# A nanobody on the strand and helix of a STAS domain

The surface this nanobody covers combines an opening strand, one face of a helix and an acidic loop just beyond it. It belongs to a STAS domain-containing protein from Thiomicrospira. Every structure here is a computer model, and every binding outcome is a prediction drawn from those models.

Target: MSSQVTLPENLTIHHINDHFAELKQSILSENENLVFDAGQIDSIDTSGLQMLLALVENLKSREVSFNWQNVNSTLKDNALNIGLVSQLQLQ

Starting nanobody: QVQLVESGGGSVQAGGSLRLSCAASGVTFGIKLMGWFRQAPGKQREFVAAIKTRIPMTYYADSVKGRFTITRDNAKNTMYLQMDSLKPEDTAVYYCNAGSPRRPDEEWDYWGQGTQVTVSS

The two are predicted to dock like this:
């Protein structure tokens, strides 16, 4: 069994704090193969990248495998600008 | 109490497509996960796919990933399973299910009566 989460268009401080608490809790409770679908991300700020990093670090610490699908330039370029490409495993 | 009604089952040839529907009615406020299981003759019931009702998260069995797509229409309280590239091994009774488990491998509260899907070679 594998799970997939579709990341929302806006990964910014306002959207993270409002509508994504249940999403974060669901990701944090995953213990098997997880896929992040990044294809719909239209905007992301430092708070959004820090949230993704916290999720990825939690998965790593629990040895839960994960991968990315549909990574776009919005995610990749913003992660590069603050030095998180390797830590997020965005290659 | 929640009632689940499946529809859309039937017979197709291998390589074909079917779309299953599951309509939920009654007191649906507490439903956080909806899904599909299947049981072929002589086999144990197995998980197929599930979708969360409030967040964009889906689950697929490895045997159906890439061929089946689960979606939900919030306005109709209806879940759909689009089944493409069907194989004879997909022949089974498909059961709609619903509840509030955190993951599909936990206990589910409600089950439909099932709908037959038959895929001939």
């Amino acid at each position: 069994m594998s799970s997939q989460v579709t990341l929302p268009e806006n990964l910014t401080i306002h959207h993270i704090n409002d509508h994504f608490a249940e999403l974060k809790q669901s990701i944090l409770s995953e213990n098997e193969n997880l896929v992040f679908d990044a294809g719909q991300i239209d905007s992301i700020d430092t708070s959004g990248l820090q949230m993704l990093l916290a999720l990825v670090e939690n998965l790593k610490s629990r040895e839960v495998s994960f991968n990315w699908q549909n990574v776009n330039s919005t995610l990749k370029d913003n992660a590069l600008n603050i030095g998180l490409v390797s830590q997020l495993q965005l290659q | 109490q929640v009632q689940l009604v499946e529809s859309g089952g039937g017979s197709v040839q291998a390589g074909g497509s079917l779309r299953l529907s599951c309509a939920a009615s009654g007191v649906t406020f507490g439903i956080k996960l909806m899904g599909w299981f299947r049981q072929a003759p002589g086999k144990q019931r197995e998980f197929v796919a599930a979708i969360k009702t409030r967040i964009p998260m889906t689950y697929y069995a490895d045997s159906v990933k890439g061929r089946f797509t689960i979606t939900r229409d919030n306005a109709k309280n209806t879940m759909y399973l689009q089944m493409d590239s069907l194989k004879p091994e997909d022949t089974a009774v498909y059961y709609c299910n619903a509840g509030s488990p955190r993951r599909p491998d936990e206990e589910w509260d409600y089950w439909g009566q099932g709908t037959q899907v038959t895929v001939s070679s």

Numbering runs sequentially along each chain, without an antibody scheme. Initially, binder Pro56, Thr58 and Tyr60 pair their backbones with target Thr6, Gln4 and Ser2. The binder's CDR2 loop also touches the helix, while CDR3 reaches target Met1 and the acidic loop. Each variant is made from the working design, the best so far, and compared with it.

## The acidic loop and its surroundings

With Pro56→Arg + Arg103→Ala, the modelled interface deteriorates sharply. Binder Arg103 starts with salt bridges to target Glu30 and Glu32 and a hydrogen bond to Asn31, which alanine's side chain cannot supply. The variant has no reliable docking arrangement, however, and the two replacements cannot be judged separately.

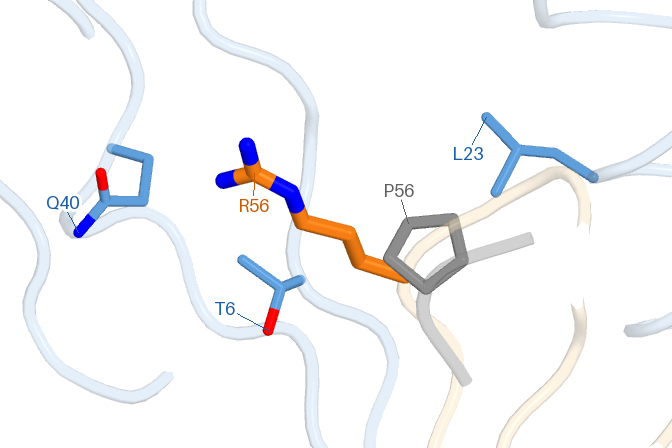
Pro56→Arg near Thr6, Leu23 and Gln40, with the old binder side chain gray, the new one orange and target residues blue. Only one of the repeated predictions is pictured each time, with dashes for its possible hydrogen bonds; the text counts only contacts that most of the models share.

Arg103→Lys + Pro104→Asn also brings a steep deterioration, leaving the binder's placement uncertain. Lysine keeps the charge but lacks arginine's broad hydrogen-bonding group, while asparagine removes a rigid proline that rests against target Met1. Either could matter.

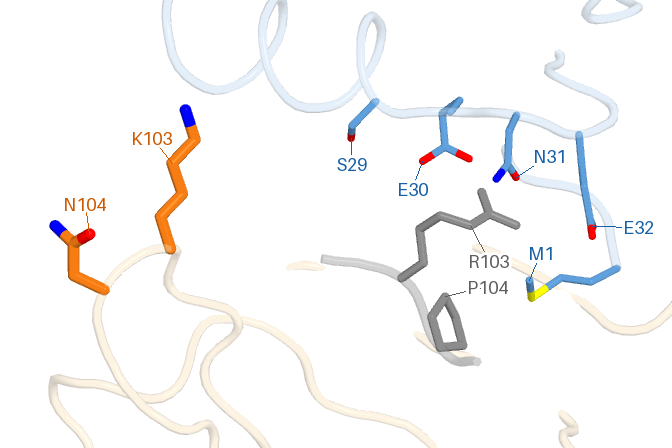
Arg103→Lys + Pro104→Asn overlaid on the earlier pose, with target Met1 and Ser29 through Glu32.

Under Arg54→Lys + Asp105→Arg, the modelled interface deteriorates badly. Binder Arg54 lies against target Glu22, and Asp105 sits near the like-charged target Glu32. Reversing that charge looks attractive, yet no dependable complex emerges, and the original contacts do not explain why.

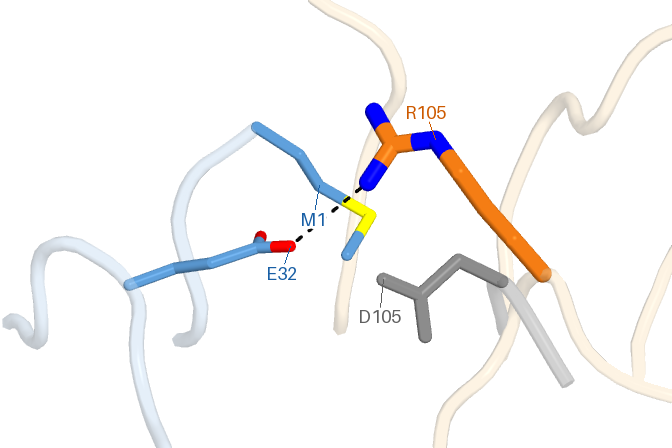
Asp105→Arg with target Met1 and Glu32.

Arg54→Lys + Arg103→Ile causes another large deterioration, again without a trustworthy pose. Isoleucine cannot pair with the target's glutamates, a plausible cost, though the replacement facing target Glu22 may contribute. The starting sequence remains the working design.

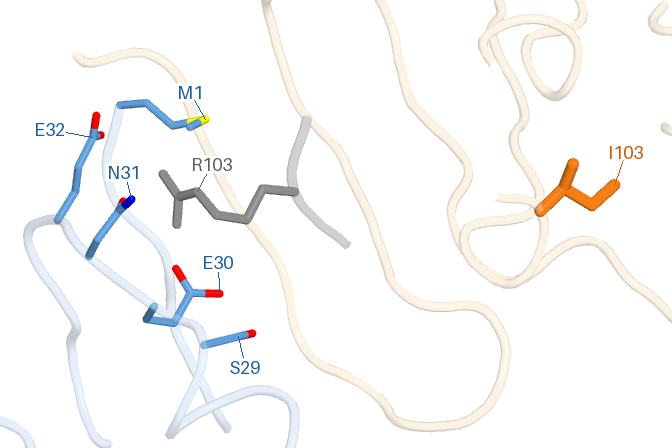
Arg103→Ile overlaid on the earlier pose, with target Met1 and Ser29 through Glu32.

## Along the paired strands

Pro56→Leu improves the modelled interface and enters the working design. Like proline, leucine packs against target Thr6 and shares a backbone hydrogen bond with it. The contacts do not explain the gain, although a backbone freed from proline's ring may pair more comfortably.

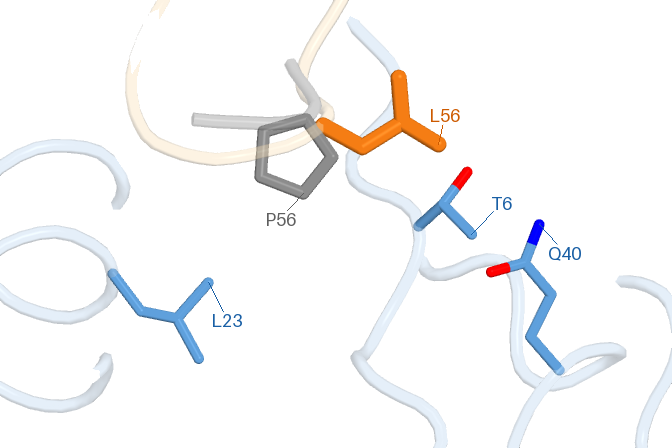
Pro56→Leu with target Thr6, Leu23 and Gln40.

After Leu56→Lys, the modelled interface is essentially unchanged, so leucine stays. Lysine keeps both contacts with target Thr6 and adds a hydrogen bond to Gln40. An extra polar contact need not pay off, perhaps because it competes with water.

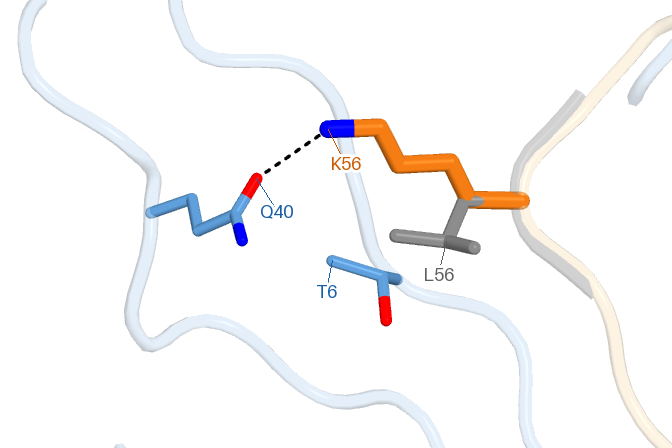
Leu56→Lys with target Thr6 and Gln40.

The modelled interface deteriorates greatly with Thr58→Tyr + Tyr59→Ala, and docking becomes uncertain. Binder Tyr59 covers target Met1, Ser3 and Glu30 and hydrogen-bonds to that glutamate, all hard for alanine to match. Added bulk at binder position 58 might also disturb its pairing with target Gln4.

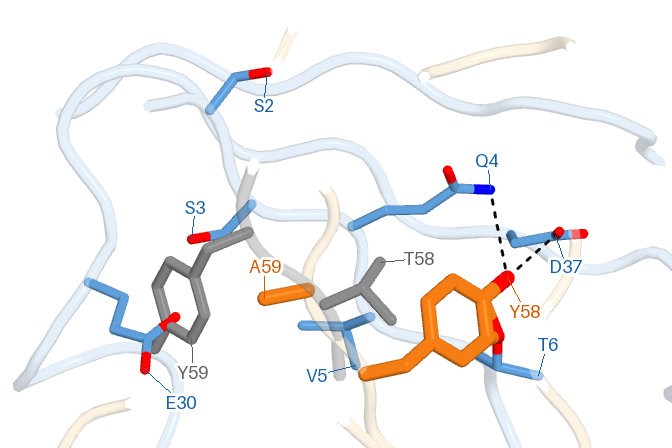
Thr58→Tyr + Tyr59→Ala with target Ser2 through Thr6, Glu30 and Asp37.

## Where CDR2 and CDR3 meet the target

Arg54→Asn + Asp105→Arg makes the modelled interface deteriorate severely, with no credible pose. Asparagine shortens and neutralizes the side chain beside target Glu22. Binder Asp105 has no consistent target contact at this stage, so any cost of replacing it may be indirect.

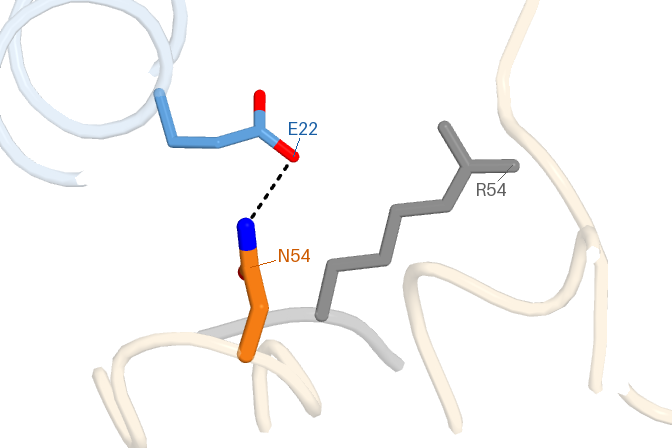
Arg54→Asn with target Glu22.

A large deterioration follows Arg102→Trp + Asp105→Asn as well. Tryptophan settles against target Ser29, which arginine only grazes, and binder position 105 still has no lasting partner. Meanwhile binder Lys52 loses its hydrogen bond to target Ser26, suggesting that CDR3 replacements can shift contacts elsewhere.

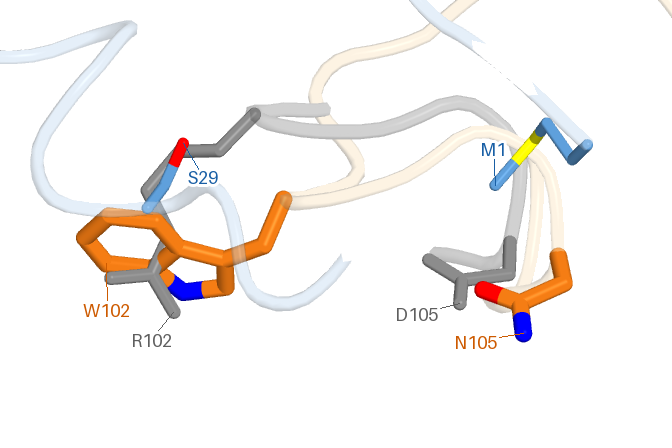
Arg102→Trp + Asp105→Asn with target Met1 and Ser29.

With Thr58→Val + Tyr59→Trp, the modelled interface improves, and both are carried forward. Valine, a good strand former, retains the backbone bond to target Gln4. Tryptophan preserves tyrosine's contacts with a larger ring, including the hydrogen bond to target Glu30. Binder Lys52 gains a salt bridge to target Glu22, and binder Asp105 now touches target Met1. The pair may seat the nanobody more snugly.

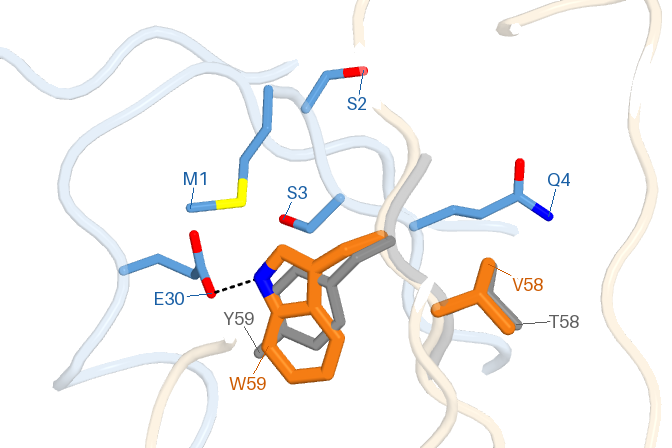
Thr58→Val + Tyr59→Trp with target Met1 through Gln4 and Glu30.

Leu56→Gln + Arg102→Leu improves the modelled interface too, and both join the working design. Glutamine keeps the contacts with target Thr6 and hydrogen-bonds to Gln40. Leucine packs against target Gln25, which arginine merely brushes. Since lysine made a Gln40 bond without benefit, that bond alone is a doubtful explanation, and credit stays with the pair.

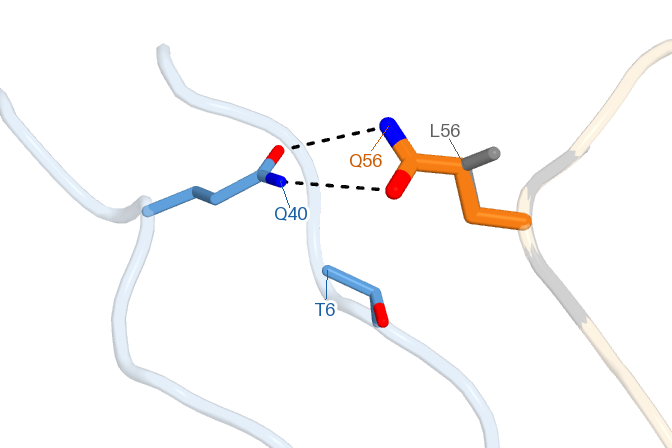
Leu56→Gln with target Thr6 and Gln40.

Asp105→Met by itself makes the modelled interface deteriorate drastically. A hydrophobic side chain might seem suited to replace aspartate against target Met1, but the binder no longer docks convincingly. As arginine and asparagine also appear only in poor variants, aspartate may help shape CDR3.

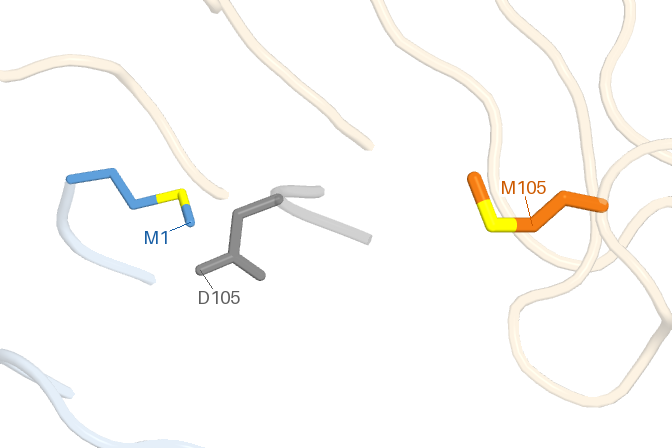
Asp105→Met overlaid on the earlier pose, with target Met1.

## The helix face and the loop beyond

For Lys32→Glu + Ile55→Val, the deterioration is large and the pose unresolved. Binder Lys32 skims target Glu22, so glutamate there could introduce repulsion. Valine also trims binder Ile55, which packs against target Glu22 and Leu23. Their effects cannot be separated.

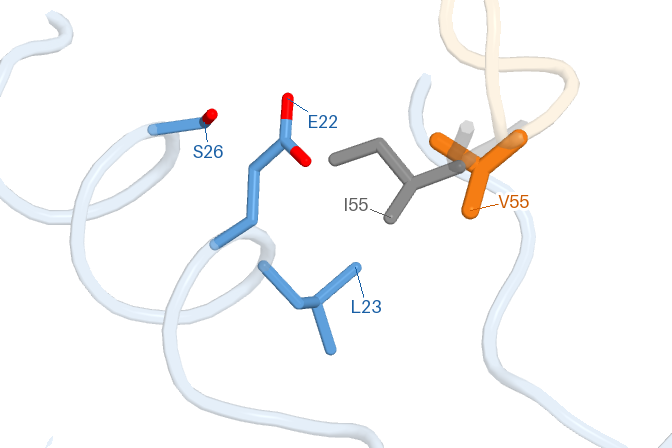
Ile55→Val overlaid on the earlier pose, with target Glu22, Leu23 and Ser26.

The modelled interface deteriorates steeply with Arg103→Tyr alone. Tyrosine keeps the packing on target Ser29 and hydrogen-bonds to it and to the backbone at Gln25, Ser26 and Ser29. But arginine's Glu30 salt bridge and Asn31 bond disappear, binder Trp59 stops packing on target Glu30, and binder Asp105 leaves target Met1. New neutral bonds apparently cannot replace arginine's fit to this loop.

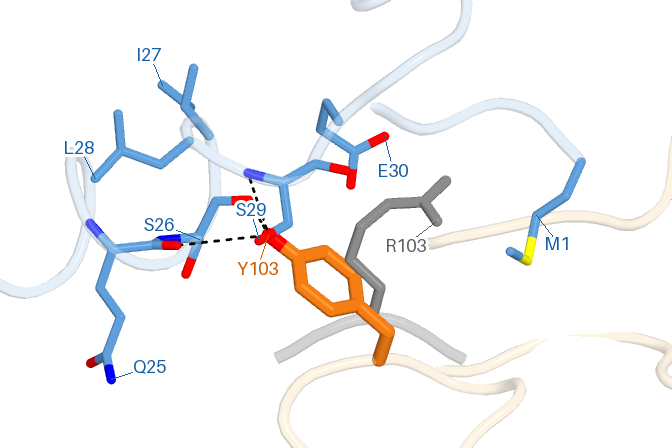
Arg103→Tyr with target Met1 and Gln25 through Glu30.

Leu102→Gln + Arg103→Tyr likewise deteriorates the modelled interface heavily. Glutamine only grazes target Gln25 and Ser29, while tyrosine engages Ser29 without arginine's salt bridge. Binder Met57 and Trp59 lose their packing on target Glu30, and binder Gln56 loses its bond to target Gln40. A new bond from binder Asp62 to the target's Met1 backbone does not compensate.

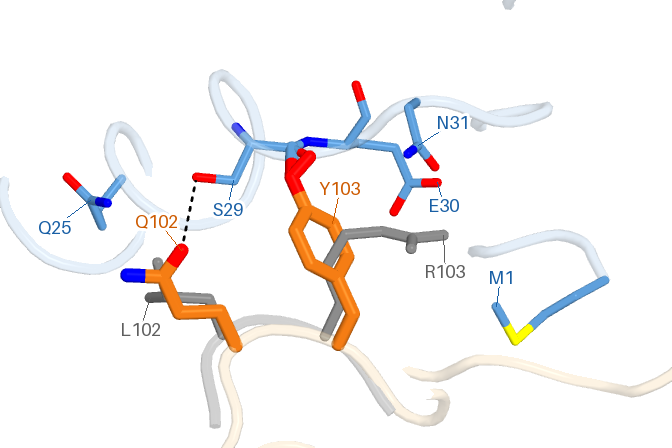
Leu102→Gln + Arg103→Tyr with target Met1, Gln25 and Ser29 through Asn31.

With Lys52→Asn + Gln56→Thr, the modelled interface deteriorates, though less drastically. Asparagine gives up lysine's salt bridge to target Glu22 and hydrogen bond to Ser26. Threonine holds target Thr6 but misses Gln40, and binder Trp59 no longer packs on target Glu30. Both new side chains may simply be too short.

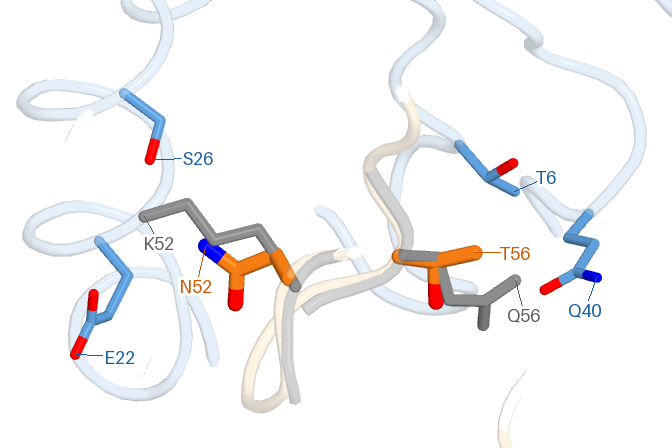
Lys52→Asn + Gln56→Thr with target Thr6, Glu22, Ser26 and Gln40.

Lys52→Arg + Gln56→Pro produces a major deterioration. Despite its charge, arginine makes only glancing contact with target Glu22 and Ser26. Proline keeps the target Thr6 contacts but drops the Gln40 bond, and it already trailed leucine here, so arginine cannot take all the blame.

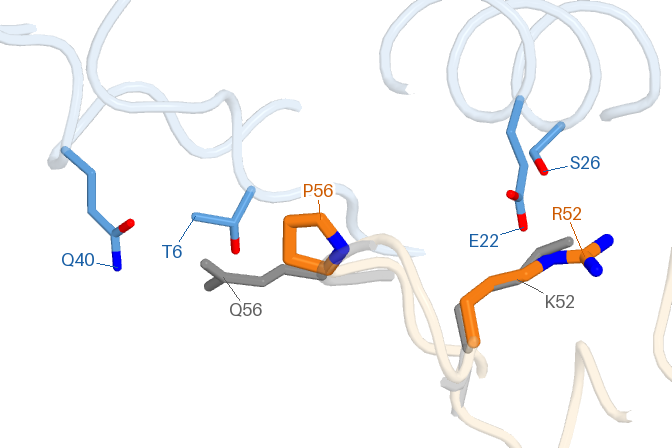
Lys52→Arg + Gln56→Pro with target Thr6, Glu22, Ser26 and Gln40.

## What this surface asks of a binder

The best design carries Pro56→Gln + Thr58→Val + Tyr59→Trp + Arg102→Leu. Its modelled interface is greatly improved over the start and is predicted with confidence.

Final nanobody: QVQLVESGGGSVQAGGSLRLSCAASGVTFGIKLMGWFRQAPGKQREFVAAIKTRIQMVWYADSVKGRFTITRDNAKNTMYLQMDSLKPEDTAVYYCNAGSPLRPDEEWDYWGQGTQVTVSS

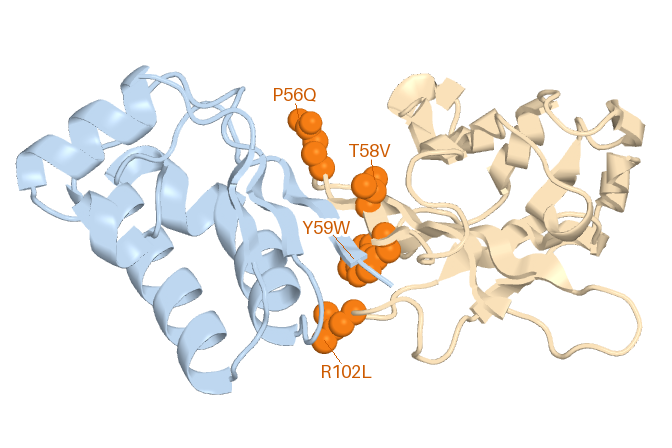
The final complex, with the target pale blue, the binder pale orange and side chains that differ from the start as orange spheres.

The predictions favor backbone pairing from binder positions 56, 58 and 60 to target Thr6, Gln4 and Ser2. Leucine, lysine or glutamine suits position 56 better than proline appears to. Valine fits at 58, beside a large hydrogen-bonding aromatic at 59 that spans target Met1, Ser3 and Glu30.

Against the helix, they favor binder Lys52 for target Glu22 and Ser26, with hydrophobic packing from binder Ile55, Met57 and Leu102. In CDR3, single replacements give the clearest case for keeping Arg103, which engages target Glu30 and Asn31, and Asp105, which joins Pro104 against target Met1.

The models argue against neutralizing binder Arg103 or replacing Asp105 and, more tentatively, against shrinking position 59 or swapping lysine and arginine on charge alone. Above all, they discourage gaining new contacts at the expense of those around target Glu30.